Mutating an antibody Fv against a Dermabacter HicA family toxin

The surface covered by the antibody consisted of several strands and their adjoining loops, with exposed backbone, charged side chains and prolines. It belonged to a type II toxin-antitoxin system HicA family toxin from Dermabacter, and the sequence used may represent one domain of that protein. All structures and binding outcomes described here were computed, not measured.

Target sequence: MVKPLKYRDAAKVLRARGWRHDSTRGSHEKWKHPLNPSPIILPAHPEISPGVIRSIARTLGSQAPKEWR

Starting Fv: VH: QVQLQESGPGLVKPSETLSLTCTVSGGSVSSDDWSWIRQPPGKGLEWIGYIYSSVYTDYNPSLKSRVTISVDTAKNQFSLNLNSVTAADTAVYYCARDGKVKSSSGRTYTVMDVWGQGTPVTVSS VL: DIVMTQSPLSLPVTPGEPASMSCRSSQSVLLTNGYNYLDWYLQKPGQSPQLLIYLASNRFSGVSDRFSGSGSGTNFTLKISRVEAEDVGVYYCMQILEPPDTFGPGTKVDIK

Co-folded model of the target and the binder:
Amino acid sequence: MVKPLKYRDAAKVLRARGWRHDSTRGSHEKWKHPLNPSPIILPAHPEISPGVIRSIARTLGSQAPKEWR
Amino acid sequence: QVQLQESGPGLVKPSETLSLTCTVSGGSVSSDDWSWIRQPPGKGLEWIGYIYSSVYTDYNPSLKSRVTISVDTAKNQFSLNLNSVTAADTAVYYCARDGKVKSSSGRTYTVMDVWGQGTPVTVSS
Amino acid sequence: DIVMTQSPLSLPVTPGEPASMSCRSSQSVLLTNGYNYLDWYLQKPGQSPQLLIYLASNRFSGVSDRFSGSGSGTNFTLKISRVEAEDVGVYYCMQILEPPDTFGPGTKVDIK
């Protein structure tokens, strides 16, 4: 069961996996990786919902932390 | 200088699919992010959805079950498909670029900075 | 959805005089980063919308300094310091904080 995460913890994982912030649309940040055509959309809320974490984990694939699956 | 032009049939029968195309010139469809917006006759504007990085879509929940936005990089176009149309879908349809501006702090923000001229679509038998 | 309202819906103006219009959101569009995600668009008769103001108070490139935006949270104002005939049209506020993006109903500016 995926639990909510704090924004800073999610962002730390993305940076560690080579993702970079590209732009912001309101409360939603677009993150990009040079080797992945799909962007990640990360809400800039203090907590990130389990649904969002599952979506990010799908994009990360095998690089997703175990606790995000 | 990026310019946008909508194209497609102006008349669509009820229950059929509305298909529109936005042609991008002065830039690459794969380099920017894109939105579709519509305006019923004599009414205000309604955001339909966007496509980011040619693959990531998000749609207005009121339309989500019927709408698809896609990119064709070979033709330098992005498209709107709206299934099962009714008279309520009669509107002028606009494509727009979700462009980027910088604040004084250097952060990048999204705005709809370039719009097509709009294409009227009537849904009628 | 964040509901946007505007007043007045109709604003007759006299060329050379100032004009002011309001926009209100059903919830705050101020994010913790200090920015208000509220944009203003002008749709002139027979034209597509054009961006005037972004992030509540920033004029978009090429927009006359006669236009200014202000406000925070749920209440926003667009002002025209001296109305010109070319300012006729419908002014929409739009929130871009949370999808779906939502527009206000517009303030129609006309020469009286």

Binder residues carry the prefix HC (heavy chain) or LC (light chain) and are numbered sequentially along each chain. In the starting model, target R25 formed salt bridges with HC D98 and LC D101 and lay against HC Y50 and HC Y52. HC D33 paired with target K30, and HC K100 with target D22. CDR-H3 made backbone hydrogen bonds with target T24 on a strand, while CDR-L3 did the same with the target loop residues G26 and S27. Each mutant was made from, and compared with, the best design so far, called the current lead.

HC T110V, in CDR-H3, was predicted to be neutral. Valine kept the backbone hydrogen bond with target T24 and the packing against target R25, but lacked the hydroxyl with which threonine made a further bond to that backbone. Elsewhere, HC S53 gained a hydrogen bond to target K30. The hydroxyl appeared dispensable, and the starting design remained the current lead.

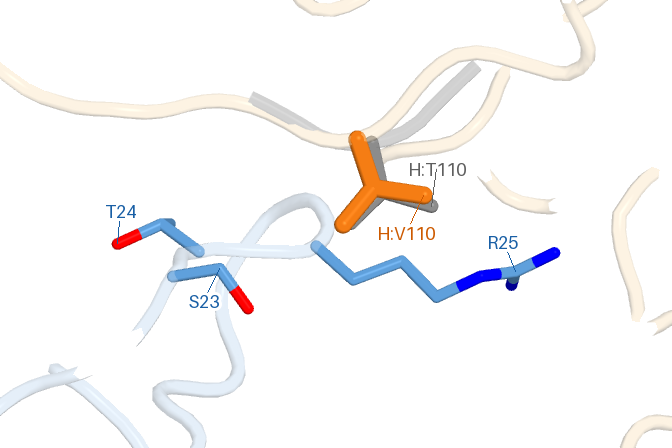
HC T110V beside target S23, T24 and R25, with the old side chain in gray, the new one in orange and target residues in blue. These views use one predicted model apiece and draw its polar contacts as dashes; the text follows the consensus of the predictions, so the two can differ.

HC S35P in CDR-H1, combined with LC L97F in CDR-L3, scored level with the current lead and was not kept. The serine had only grazed target R25, and proline made no lasting contact. Phenylalanine reproduced leucine's packing and hydrogen bonds with target S27. Those bonds used the binder's main chain, which may explain the tolerance for a different side chain.

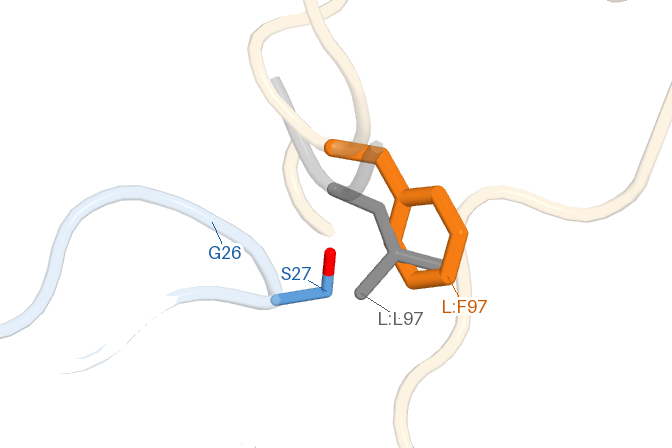
LC L97F with target G26 and S27.

With LC Y37N, in CDR-L1, predicted affinity was higher, and this mutant became the current lead. Both side chains rested against target G26, so the local contacts did not explain the gain. Farther away, HC K100 lost its packing on target S23, and HC T110 lost its side-chain bond to target T24. HC K100 also no longer sat near target K30, possibly easing repulsion between the two lysines.

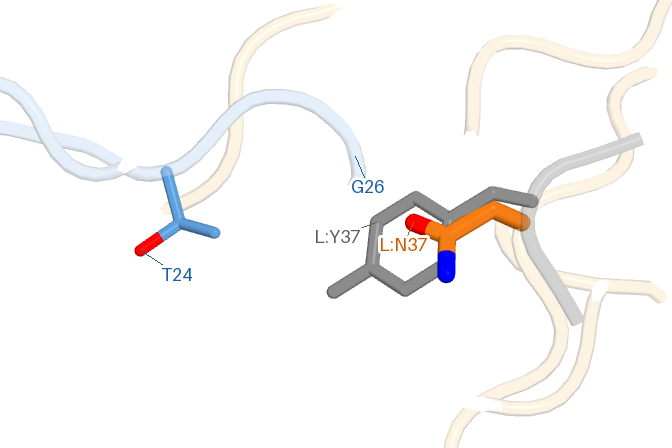
LC Y37N with target T24 and G26.

LC L97G left predicted affinity about the same and was set aside. Leucine's main chain had hydrogen-bonded to target S27, whereas glycine only brushed target G26 and S27. LC L31 picked up packing on target G26, so the lost bonds were perhaps either compensated or worth little.

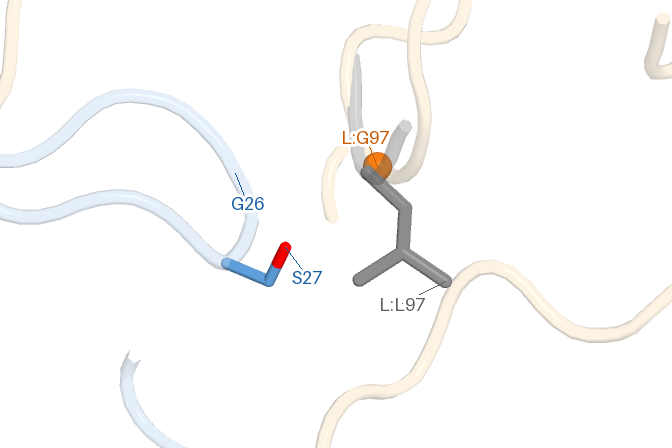
LC L97G next to target G26 and S27.

The pair HC Y50D in CDR-H2 and HC M112W in CDR-H3 was computed to be unfavorable and was dropped. Aspartate replaced tyrosine's packing on target R25 with a salt bridge, and tryptophan packed against that arginine where methionine had hardly reached it. The added contacts did not account for the decline. Burying a third carboxylate near an arginine that already had two may have been costly, or the tryptophan may have crowded the site.

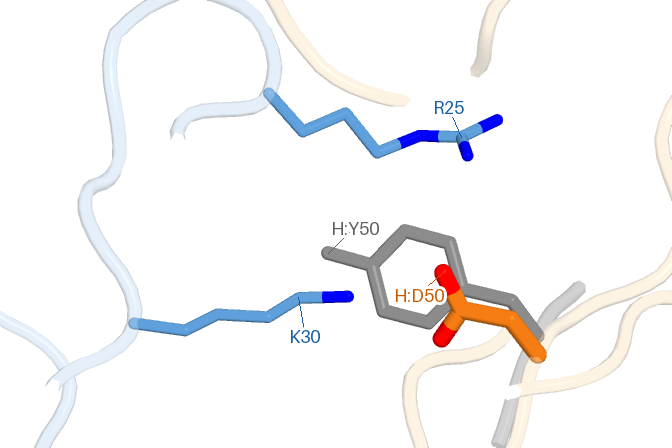
HC Y50D with target R25 and K30.

HC T110V together with LC T32Y, in CDR-L1, scored above the current lead, and both mutations were carried forward. Valine retained the backbone bond with target T24 and packed against target T24 and R25. LC T32 had made no stable contact, but the larger tyrosine reached the target loop residues A44, H45 and P46. Because HC T110V alone had been neutral in the starting design, this new patch was the likelier source of the gain.

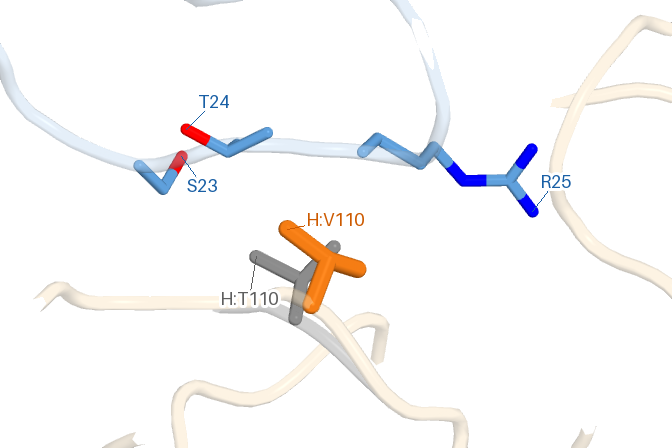
HC T110V alongside target S23, T24 and R25.

Predicted affinity was far lower for HC D98Y with HC V110Y, both in CDR-H3, and the mutant was discarded. It could not be placed reliably on the target, so its contacts were unknown. The mutations removed an aspartate paired with target R25 and put two large rings near that arginine. Lost charge pairing and crowding were both plausible causes.

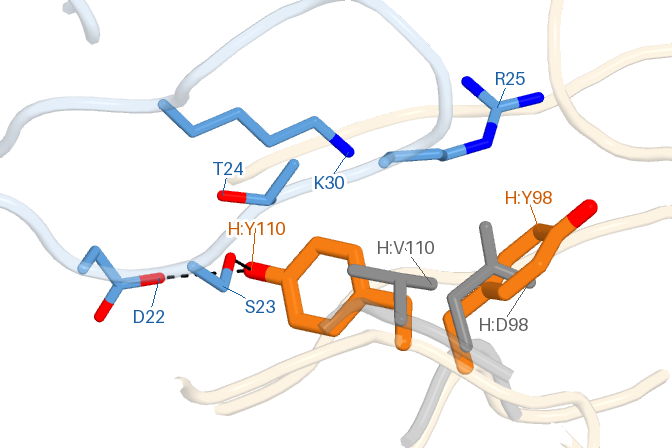
HC D98Y and HC V110Y with target D22, S23, T24, R25 and K30.

HC T108N, in CDR-H3, was predicted to be beneficial and entered the current lead. Asparagine preserved threonine's packing on target S23 and backbone bond with target T24, while its amide added a hydrogen bond to the backbone of target D22. That extra hold on the strand probably outweighed two changes elsewhere: HC R107 came near the like-charged target R15, and HC S53 lost a bond to target K30.

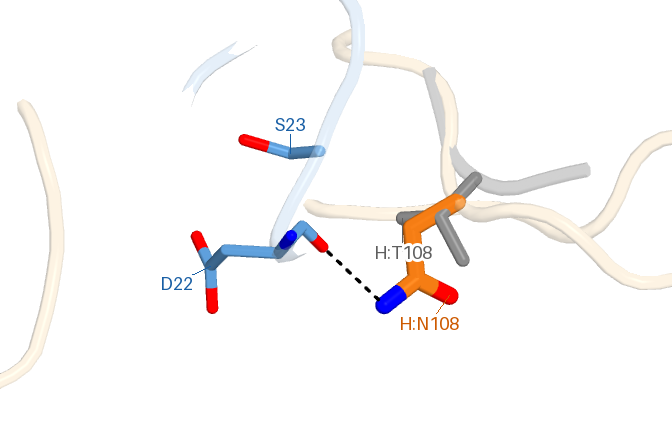
HC T108N with target D22 and S23.

Combining HC Y56F in CDR-H2 with LC Y32I was computed to be neutral, leaving the current lead in place. Phenylalanine lay against target P39 as tyrosine had, suggesting that the hydroxyl mattered little. Isoleucine gave up target A44 and H45 but still met target P46, so partial coverage of that loop seemed sufficient in this pairing.

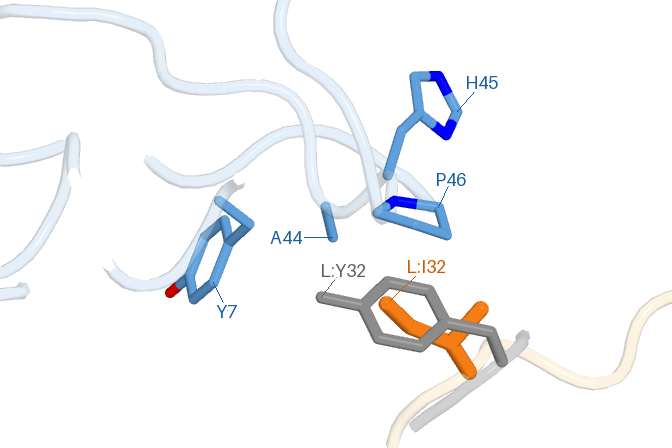
LC Y32I with target Y7, A44, H45 and P46.

The adjacent CDR-H3 mutations HC N108Q and HC Y109S scored far below the current lead and were not retained. Glutamine made the same contacts as asparagine, but serine scarcely reached target T24, where the tyrosine had packed. HC K100 also moved back near target K30, and LC I96 lost its backbone bond with target G26. Loss of the ring was the more obvious suspect, although neither mutation was tested alone.

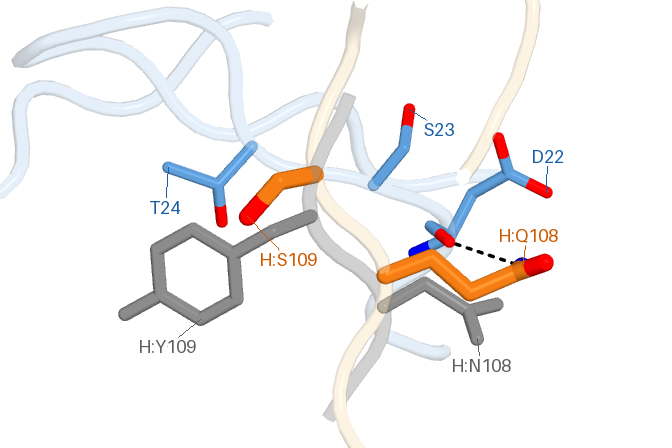
HC N108Q and HC Y109S with target D22, S23 and T24.

For HC Y50H with the reversion HC V110T, predicted affinity was essentially unchanged, and the current lead stood. Histidine kept a ring against target R25 and added a hydrogen bond to it. Threonine traded valine's packing on target T24 for a bond to its backbone. Both mutations roughly preserved shape, and the new hydrogen bonds may only have repaid the cost of removing polar groups from water.

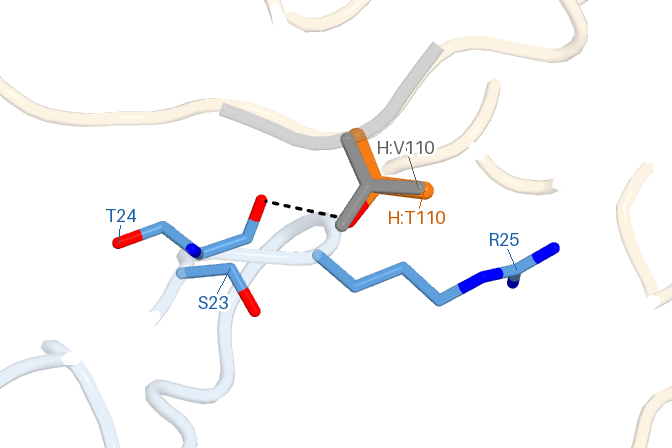
HC V110T with target S23, T24 and R25.

LC L31N, in CDR-L1, scored about the same as the current lead and was not adopted. Leucine's packing on target S27 and A44 gave way to a hydrogen bond from asparagine to the backbone of target G26. This stretch of loop apparently accepted either a nonpolar or a polar partner.

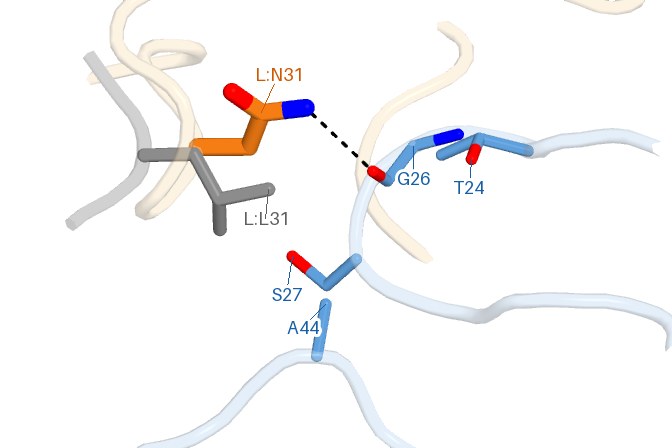
LC L31N with target T24, G26, S27 and A44.

In CDR-H2, HC S53N plus HC T57P was computed to be favorable, and both joined the current lead. Asparagine maintained serine's packing on target P39 and hydrogen-bonded to target K30, whose amino group suits an amide oxygen. Neither threonine nor proline contacted the target steadily, though proline may have stiffened the binder's loop. The gain came despite HC K100 approaching the like-charged target K32, and could not be assigned to either mutation alone.

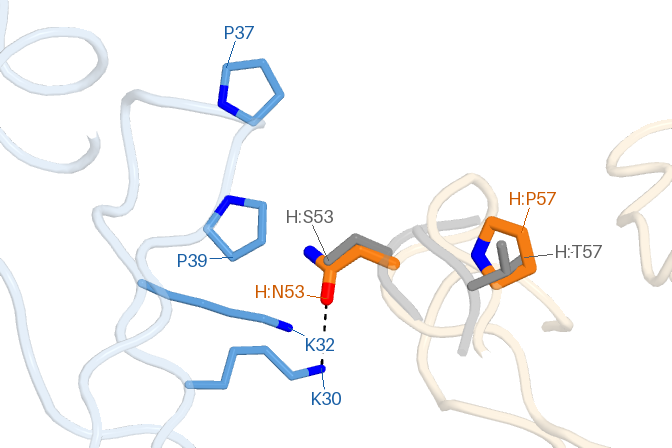
HC S53N and HC T57P with target K30, K32, P37 and P39.

HC Y52F in CDR-H2, paired with LC Y32L, was predicted to be deleterious and was dropped. Phenylalanine held on to target I41 but lost target P39. Leucine retained only target P46 of the tyrosine's partners, and LC L31 lost target A44. Since isoleucine had given up similar contacts in a neutral mutant, the heavy-chain mutation may have contributed, but leucine's different shape could also have mattered.

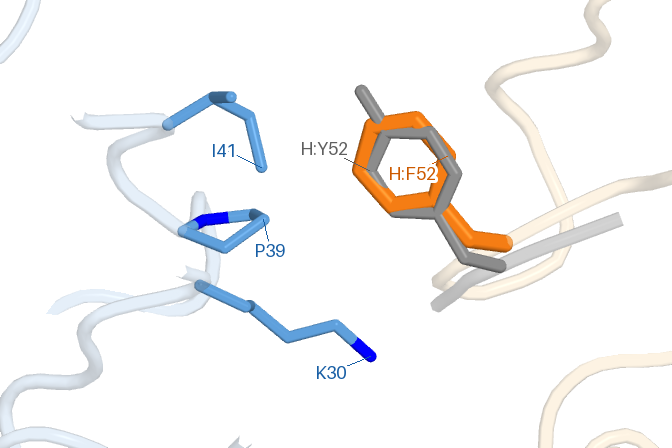
HC Y52F with target K30, P39 and I41.

On its own, HC Y56L scored below the current lead and was not kept. Tyrosine had rested on target P39, whereas leucine found no stable contact, and HC N53 lost its bond to target K30. Given the earlier tolerance of phenylalanine, a flat ring seemed to suit this proline better than a branched aliphatic group.

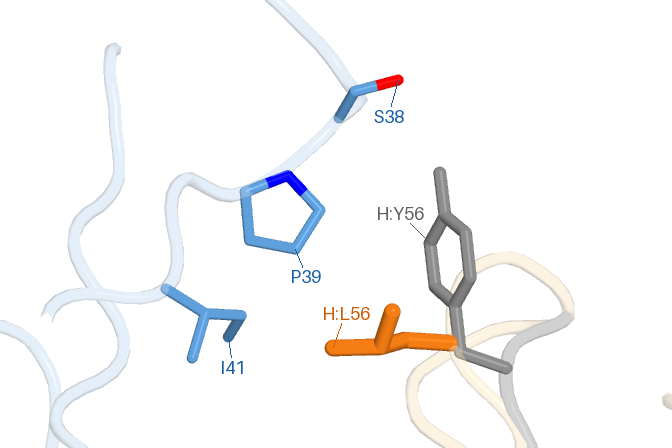
HC Y56L with target S38, P39 and I41.

With HC N53L and HC Y56W, predicted affinity was lower, so the current lead stayed. Leucine still packed against target P39 but could not hydrogen-bond to target K30. Tryptophan made only glancing contact with the proline that tyrosine had covered, and HC Y52 lost it too. The missing bond, a poorly fitting larger ring, or both could have been responsible.

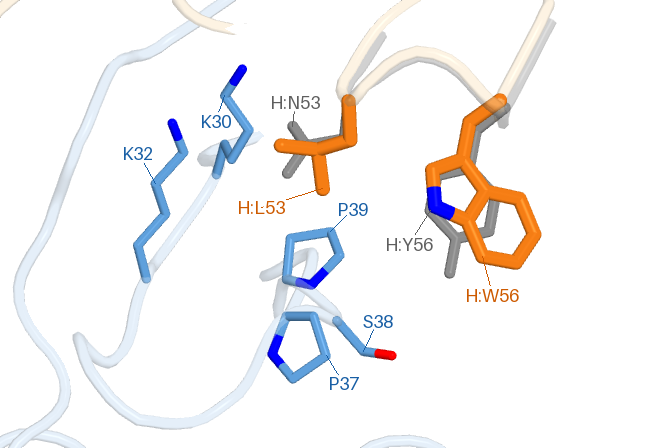
HC N53L and HC Y56W with target K30, K32, P37, S38 and P39.

The best design overall carried HC S53N, HC T57P, HC T108N, HC T110V, LC T32Y and LC Y37N, and its predicted affinity was far higher than that of the starting Fv.

Final Fv: VH: QVQLQESGPGLVKPSETLSLTCTVSGGSVSSDDWSWIRQPPGKGLEWIGYIYNSVYPDYNPSLKSRVTISVDTAKNQFSLNLNSVTAADTAVYYCARDGKVKSSSGRNYVVMDVWGQGTPVTVSS VL: DIVMTQSPLSLPVTPGEPASMSCRSSQSVLLYNGYNNLDWYLQKPGQSPQLLIYLASNRFSGVSDRFSGSGSGTNFTLKISRVEAEDVGVYYCMQILEPPDTFGPGTKVDIK

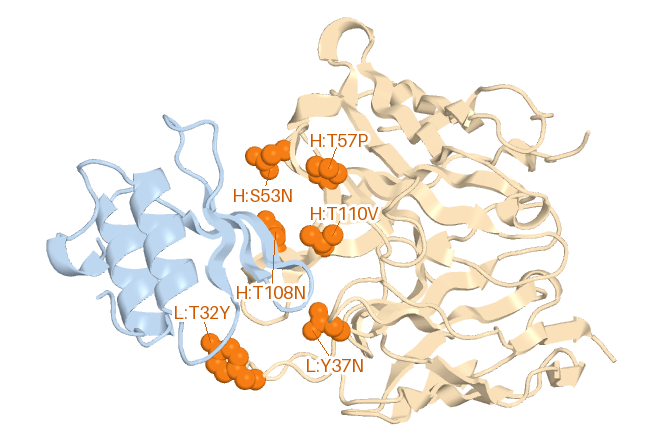
The whole final complex, with the target in pale blue, the binder in pale orange and side chains that differ from the start as orange spheres.

Taken together, the predictions favored a binder that enclosed target R25 with the acidic HC D98 and LC D101 and a ring at HC 50, while keeping the salt bridges from HC D33 to target K30 and from HC K100 to target D22. Along the target strand from D22 to T24, they favored backbone pairing, with asparagine at HC 108, tyrosine at HC 109 and a compact valine or threonine at HC 110.

Around target P39 and K30, the preferred arrangement was tyrosine at HC 52, tyrosine or phenylalanine at HC 56, and asparagine at HC 53 together with proline at HC 57. The light chain scored best with asparagine at LC 37 and a side chain such as tyrosine or isoleucine at LC 32 reaching target P46, while LC 31 and LC 97 were permissive. The changes to avoid, several seen only in pairs, were adding bulk or another acid around target R25, removing one of its salt bridges, and giving up aromatic packing on target T24 or P39.